Student: Which surface of the target does this binder cover?

Tutor: A mostly helical patch on a Paenibacillus protein containing the C-terminal domain of the RNA polymerase alpha subunit. Two helices of the 73-residue minibinder lie against it. Every structure and binding outcome here is computed, not measured.

Student: The target sequence is MGSTFTATGTPLKYQFPMDEVYYKQSIYILASGSRRNPRSIARVLNALHDNGLRTIGDVLRTSLDDLLKLRNFGSTGQQILLELLENFGPGSNL

The starting binder is NEEEEEEEEEEEEFFIRFYELMKLELEEIKEYLKNGEEEKIYAIFEEFKADVPGISKKLAEKVYKRIVKKFAQ

Here is the predicted structure of the unmutated complex.
Amino acid sequence: MGSTFTATGTPLKYQFPMDEVYYKQSIYILASGSRRNPRSIARVLNALHDNGLRTIGDVLRTSLDDLLKLRNFGSTGQQILLELLENFGPGSNL
Amino acid sequence: NEEEEEEEEEEEEFFIRFYELMKLELEEIKEYLKNGEEEKIYAIFEEFKADVPGISKKLAEKVYKRIVKKFAQ
Repeated sequence: MGSTFTATGTPLKYQFPMDEVYYKQSIYILASGSRRNPRSIARVLNALHDNGLRTIGDVLRTSLDDLLKLRNFGSTGQQILLELLENFGPGSNL
Repeated sequence: NEEEEEEEEEEEEFFIRFYELMKLELEEIKEYLKNGEEEKIYAIFEEFKADVPGISKKLAEKVYKRIVKKFAQ
């Protein structure tokens, strides 16, 4: 099922299933899921935090459409976030 | 008492934020610790801090010290 597109209004949790124990954890634990420049990763996570998305659960309850409404968070930030989620732990879409 | 709890929660939140970001430079930080080059570790912390508004100097120093201690374990 690794090639199925998520509809833009669908909560991210349905594309990135993971153990609910992670939902209360800080979004910053996602940082290791990208090989991009560390400052770029920090900017993305800081932008999510500044918009009130502080835990992984907060992020997974959003959708791609919701992400477009965030301040200081554009398509590049969305791409980086999806990379972080895809590469996070055993909850990735393998 | 509530003010103390809020300060502790704020410190913990900043600690997690900076610790997880600095782990992206983990191998470099380990080498700096081995060589006694703590000023280079501080430079990495300052680089991440530049994009984080609202953290006081006192709190940043407290968070930094916790992080260095964590990496030294």

Is the variant with E to Y at binder position 25 worth synthesizing for tighter binding?

Tutor: Likely yes; it is predicted to bind better. Both side chains lie against target P38 from the first helix, but an aromatic face probably suits proline's nonpolar ring better than a carboxylate does. This candidate becomes the reference, the best design so far, on which new substitutions are made.

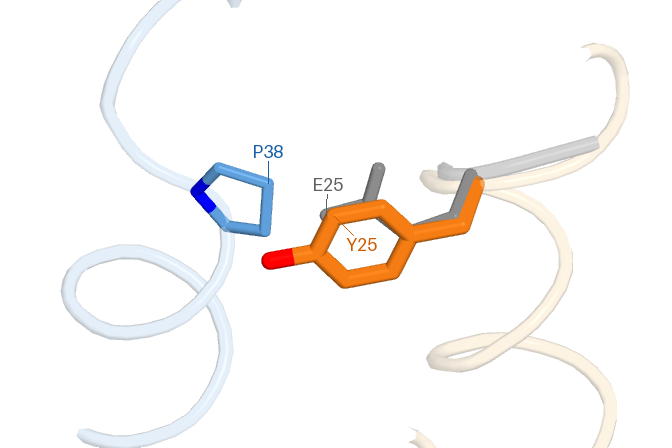
E to Y at position 25 beside target P38, with the old side chain gray, the new one orange and target residues blue. The close-ups each come from a single predicted structure, whose polar contacts are dashed; only those that persist from model to model count as bonds in the text.

Student: Describe how E to R at position 20 with L to A at 21 compares with the reference.

Tutor: Predicted binding is far weaker. Binder E20 touches target Y28 and I29, and binder L21 touches target Y28 and A42, but the candidate has no reliable placement. Shrinking the leucine may remove needed nonpolar contact, though the arginine could contribute.

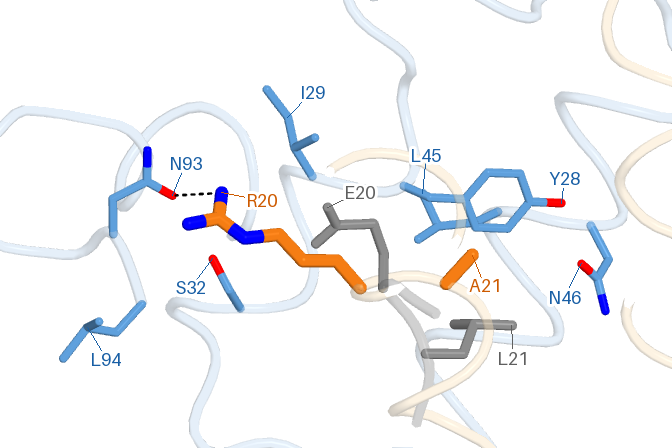
E to R at 20 and L to A at 21, with target Y28, I29, L45 and N46.

Student: Do L to W at position 21 and D to T at 51 undermine the reference?

Tutor: Yes, predicted binding falls. Tryptophan keeps target A42 but leaves Y28 for P38, hydrogen bonding to its backbone. Threonine, replacing an aspartate that only grazes the target, touches A42 and hydrogen bonds to N46. These additions may not repay the lost packing on Y28.

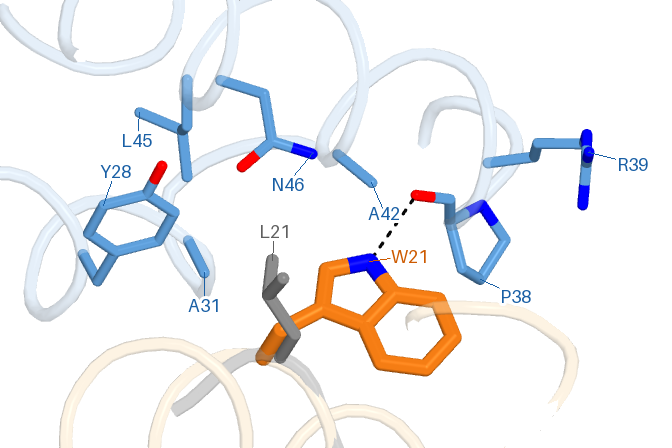
L to W at 21, with target Y28, P38 and A42.

Student: Would L to Y at position 24 and E to W at 47 disrupt binding?

Tutor: Yes, severely in the prediction, which finds no dependable arrangement. Binder L24 nestles among target A31, P38 and I41, while binder E47 forms a salt bridge with target R39. Tyrosine may crowd that hollow, and tryptophan cannot supply the negative charge.

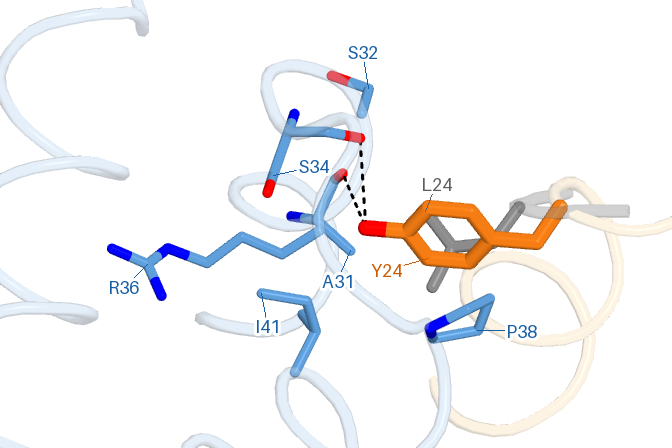
L to Y at 24, with target A31, P38 and I41.

Student: Is E to Y at position 20 with L to M at 24 worth making?

Tutor: Probably, as predicted binding improves. The partners stay the same: target Y28 and I29 for position 20, and A31, P38 and I41 for 24. A ring may cover the first pair better, and flexible methionine may settle better into the hollow. Both enter the reference, with the credit undivided.

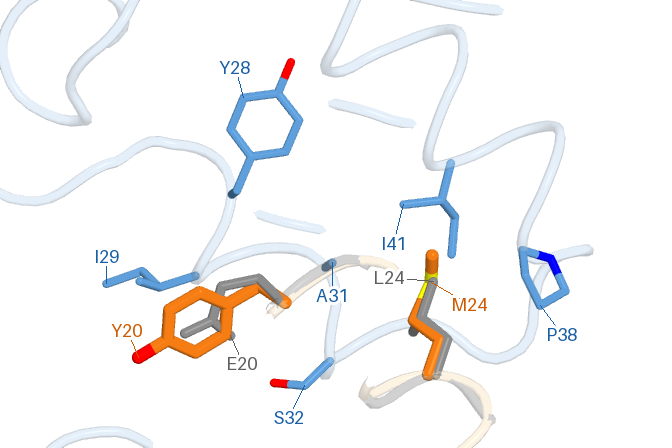
E to Y at 20 and L to M at 24, with target Y28, I29, A31, P38 and I41.

Student: How does E to D at position 13 with V to M at 52 compare?

Tutor: It is predicted to bind more tightly. The shorter acid keeps the hydrogen bond to target H49. In a binder loop, methionine rests against target N46, which valine hardly reaches. That reach may explain the gain, though neither substitution is tested alone. Both carry forward.

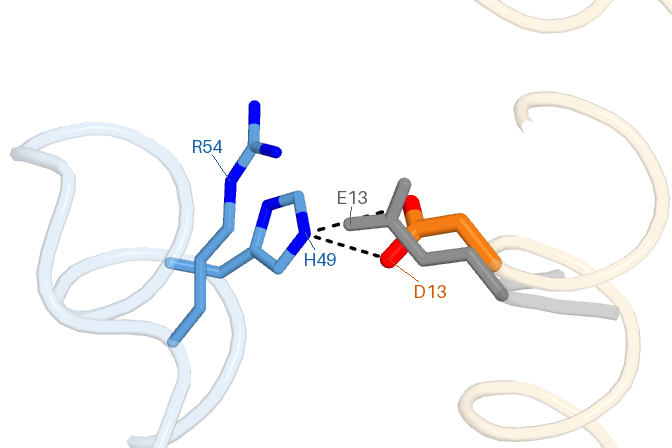
E to D at 13, with target H49 and R54.

Student: Do D to P at position 13 and R to N at 17 undermine the reference?

Tutor: Yes, the predicted loss is large. Proline gives up the hydrogen bond to target H49 and may distort the helix. Binder R17 hydrogen bonds to target Y28 and N46 and lies against Y28 and H49. The shorter asparagine still touches Y28 but bonds to target S26 instead.

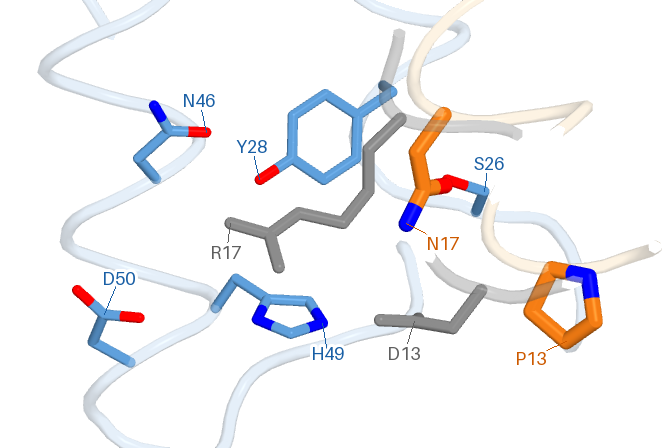
D to P at 13 and R to N at 17, with target S26, Y28, N46 and H49.

Student: Would D to E at position 13 and L to N at 21 disrupt binding?

Tutor: Yes, predicted binding drops sharply. Glutamate keeps target H49 and adds a salt bridge to R54, while asparagine still touches target Y28 and A42. Since earlier references carry E13, I suspect the polar amide, sitting where leucine offers a nonpolar surface.

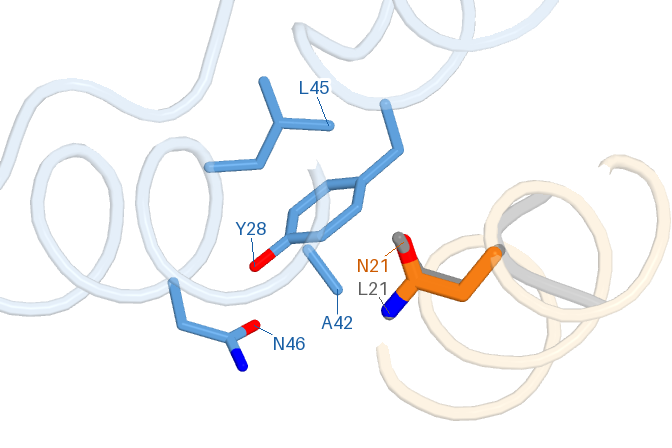
L to N at 21, with target Y28, A42, L45 and N46.

Student: Is F to H at position 48 worth synthesizing?

Tutor: No, it is predicted to bind worse. From the second helix, phenylalanine covers target P38 and A42, whereas the smaller, more polar histidine only brushes A42. Binder D51 also loses its salt bridges to target R39 and R43, and binder M52 leaves N46, suggesting that F48 steadies its neighbours.

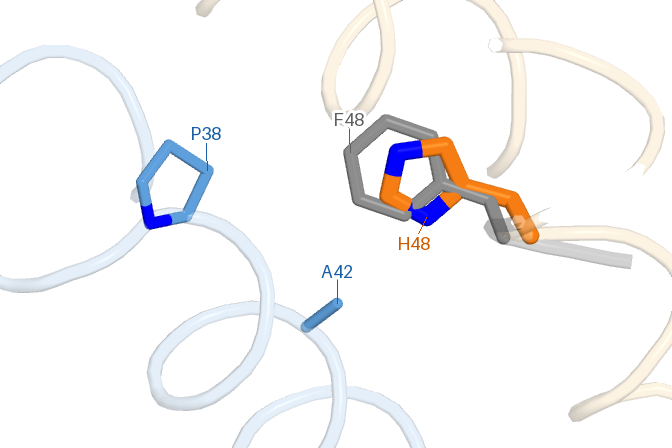
F to H at 48, with target P38 and A42.

Student: Describe the candidate with R to F at position 17 and Y to L at 20.

Tutor: Its predicted binding is much weaker, with no trustworthy placement. Phenylalanine cannot reproduce arginine's hydrogen bonds to target Y28 and N46, and leucine removes the ring beside target Y28 and I29. Either could matter.

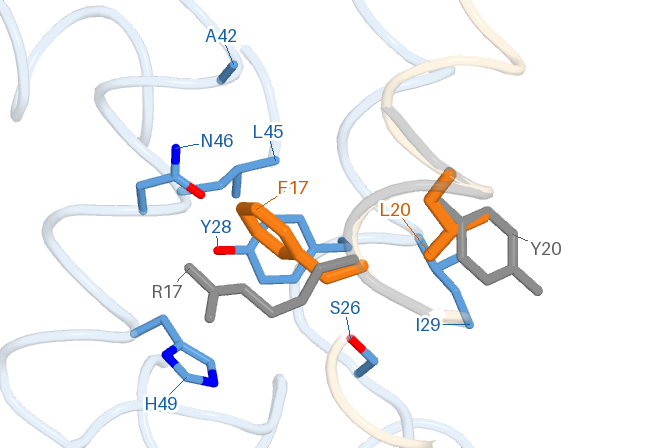
R to F at 17 and Y to L at 20, laid onto the reference pose, with target Y28, I29, N46 and H49.

Student: Do M to L at position 24 and I to V at binder position 41 undermine the reference?

Tutor: Yes, greatly, by prediction. Leucine keeps methionine's partners and adds target A42, while binder position 41 has no lasting target contact either way. Binder R17 loses its hydrogen bonds to target Y28 and N46, and binder F48 leaves A42. Earlier references carry L24, so the local contacts hardly explain so large a fall.

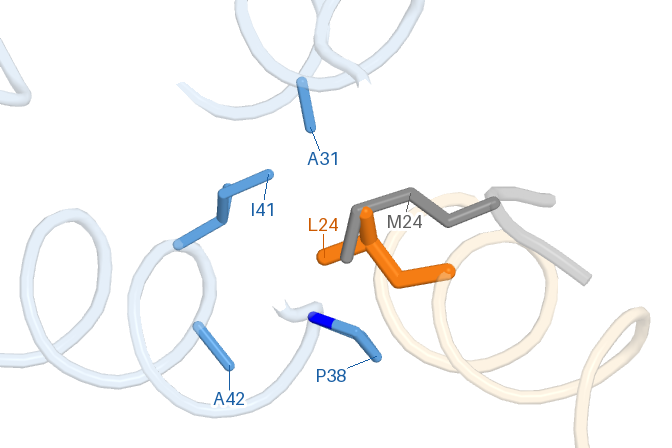
M to L at 24, with target A31, P38, I41 and A42.

Student: Would M to V at position 24 and F to G at 48 disrupt binding?

Tutor: Yes, the candidate is expected to bind far worse. Valine touches target A31 and P38 but falls short of I41, and glycine abandons P38 and A42. Together they probably leave the nonpolar patch underfilled.

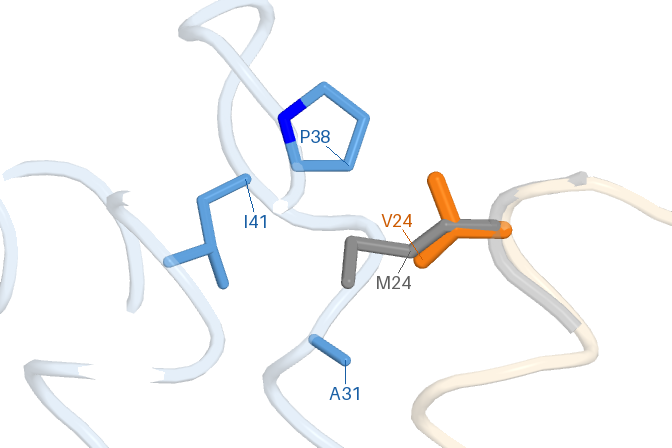
M to V at 24, with target A31, P38 and I41.

Student: Is F to N at position 48 with M to R at 52 worth making?

Tutor: No, predicted binding is much poorer. Arginine keeps target N46 and gains a salt bridge to D50, but asparagine loses target P38 and scarcely meets A42. Binder R17's bonds to target Y28 and N46 vanish too. The new charge pair apparently cannot compensate.

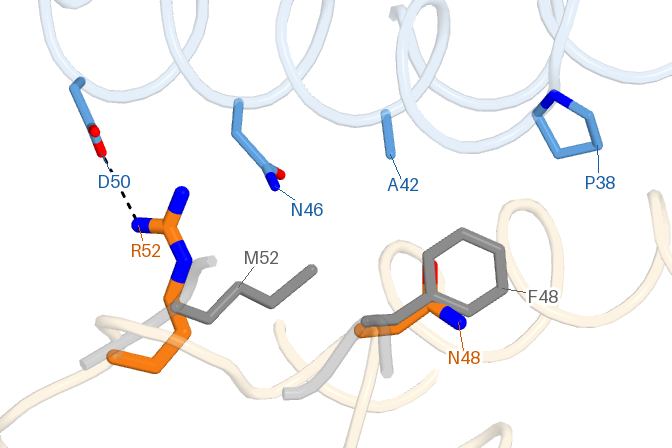
F to N at 48 and M to R at 52, with target P38, A42, N46 and D50.

Student: How does L to Y at position 21 with M to Q at 52 compare?

Tutor: It is modelled to bind far more weakly. Like tryptophan, tyrosine trades target Y28 for P38. Glutamine hydrogen bonds to target N46 in place of methionine's packing. The binder shifts, and its D13 and R17 lose their hydrogen bonds, perhaps because the ring needs more room.

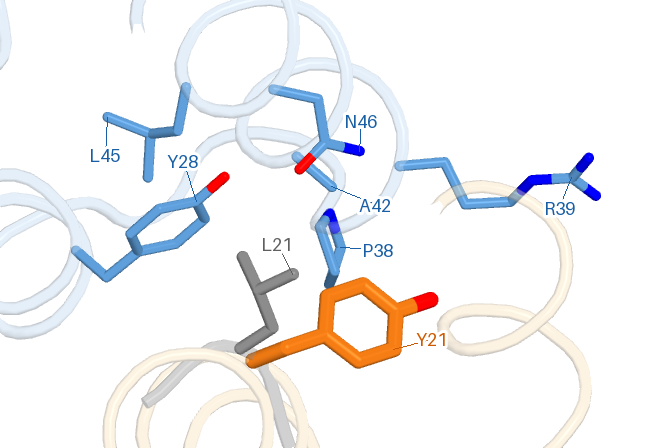
L to Y at 21, with target Y28, P38, A42 and N46.

Student: Do L to F at position 21 and Y to E at 25 undermine the reference?

Tutor: Yes, predicted binding suffers badly. Phenylalanine keeps target Y28 and A42 and adds L45 and N46, but glutamate only skims target P38. Undoing the earlier gain at 25 plausibly contributes, so phenylalanine's own effect is unclear.

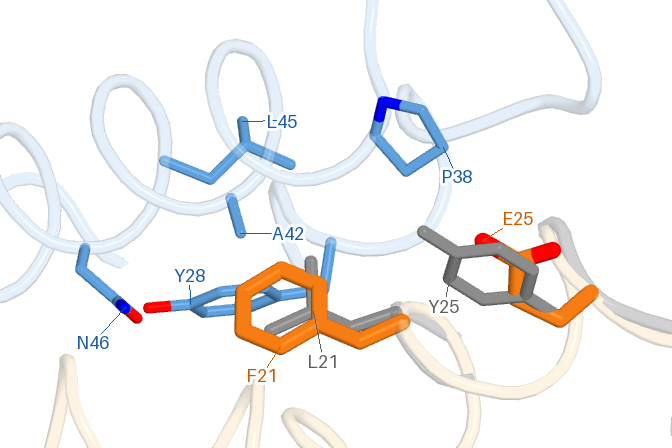
L to F at 21 and Y to E at 25, with target Y28, P38, A42, L45 and N46.

Student: Would R to H at position 17 and M to A at 24 disrupt binding?

Tutor: Yes, heavily; no convincing complex is predicted. Histidine probably lacks arginine's reach across target Y28, N46 and H49, and alanine would leave the hollow by target I41 largely empty.

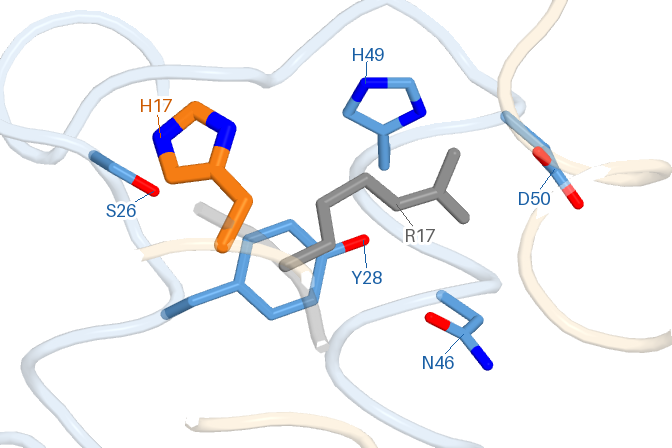
R to H at 17, with target Y28, N46 and H49.

Student: Is R to K at position 17 with D to L at 51 worth synthesizing?

Tutor: No, it is expected to bind worse. Lysine still lies against target Y28 and H49, but hydrogen bonds to H49 instead of Y28 and N46. Leucine touches target R39 and R43 without aspartate's salt bridges. Keeping the charge at 17 and the contact at 51 seems insufficient.

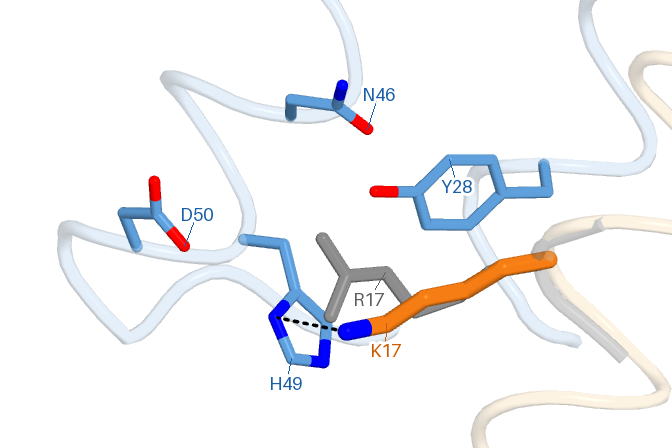
R to K at 17, with target Y28, N46 and H49.

Student: Describe M to I at position 24 with M to R at 52.

Tutor: Predicted binding is weaker. Isoleucine keeps target A31, P38 and I41, and arginine again pairs with target D50. As in the other R52 candidate, binder R17 loses its bonds to target Y28 and N46, and binder D51 its bridge to R43. The added arginine may unsettle that network.

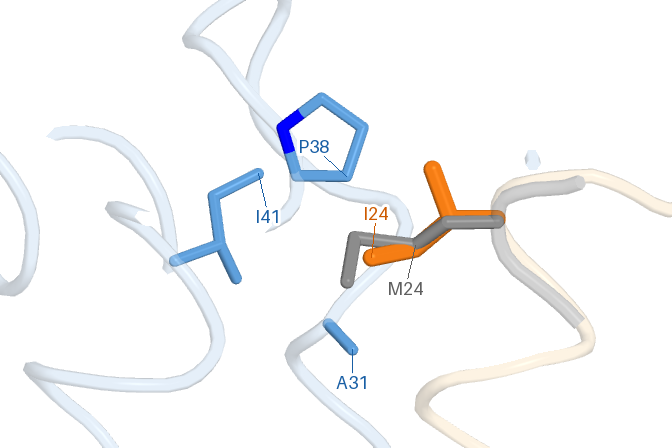
M to I at 24, with target A31, P38 and I41.

Student: Does Y to H at position 20 undermine the reference?

Tutor: No, it roughly keeps pace in the prediction. Histidine touches target Y28 and I29 just as tyrosine does, so either ring seems adequate. The reference keeps Y20.

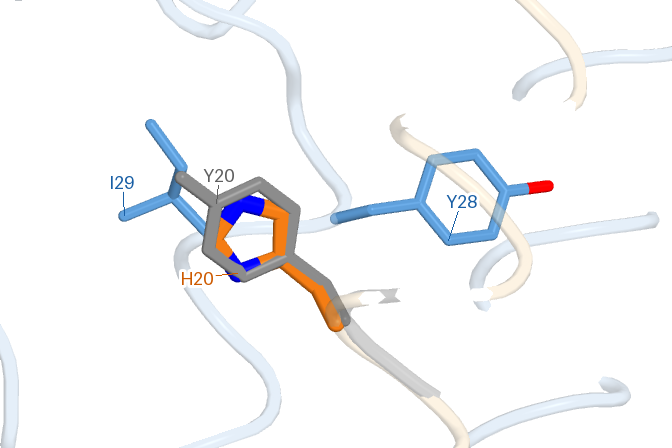
Y to H at 20, with target Y28 and I29.

Student: Which design is best overall?

Tutor: The one carrying D13, Y20, M24, Y25 and M52. It has a confidently modelled interface and is predicted to bind far better than the start. Its sequence is NEEEEEEEEEEEDFFIRFYYLMKMYLEEIKEYLKNGEEEKIYAIFEEFKADMPGISKKLAEKVYKRIVKKFAQ

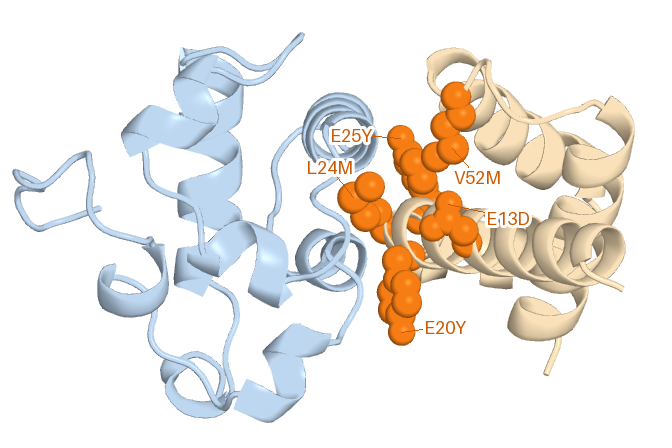
The final complex, with the target pale blue, the binder pale orange and side chains that differ from the start as orange spheres.

Student: What does this target want from a binder?

Tutor: The predictions favor close nonpolar cover of target Y28, A31, P38, I41 and A42, supplied by binder L21, flexible M24 and aromatic Y25 and F48, with tyrosine or histidine at 20. Around that, they favor binder R17 bonding to target Y28 and N46, an acid at 13 for H49, acids at 47 and 51 for the target's arginines, and methionine at 52 against N46.

They disfavor smaller, more polar residues at 48. Candidates that replace R17, L21 or M24, or put polar side chains at 52, also fare worse, though always with a second substitution sharing the blame. Above all, the predictions argue against trading established packing and hydrogen bonds for an extra salt bridge.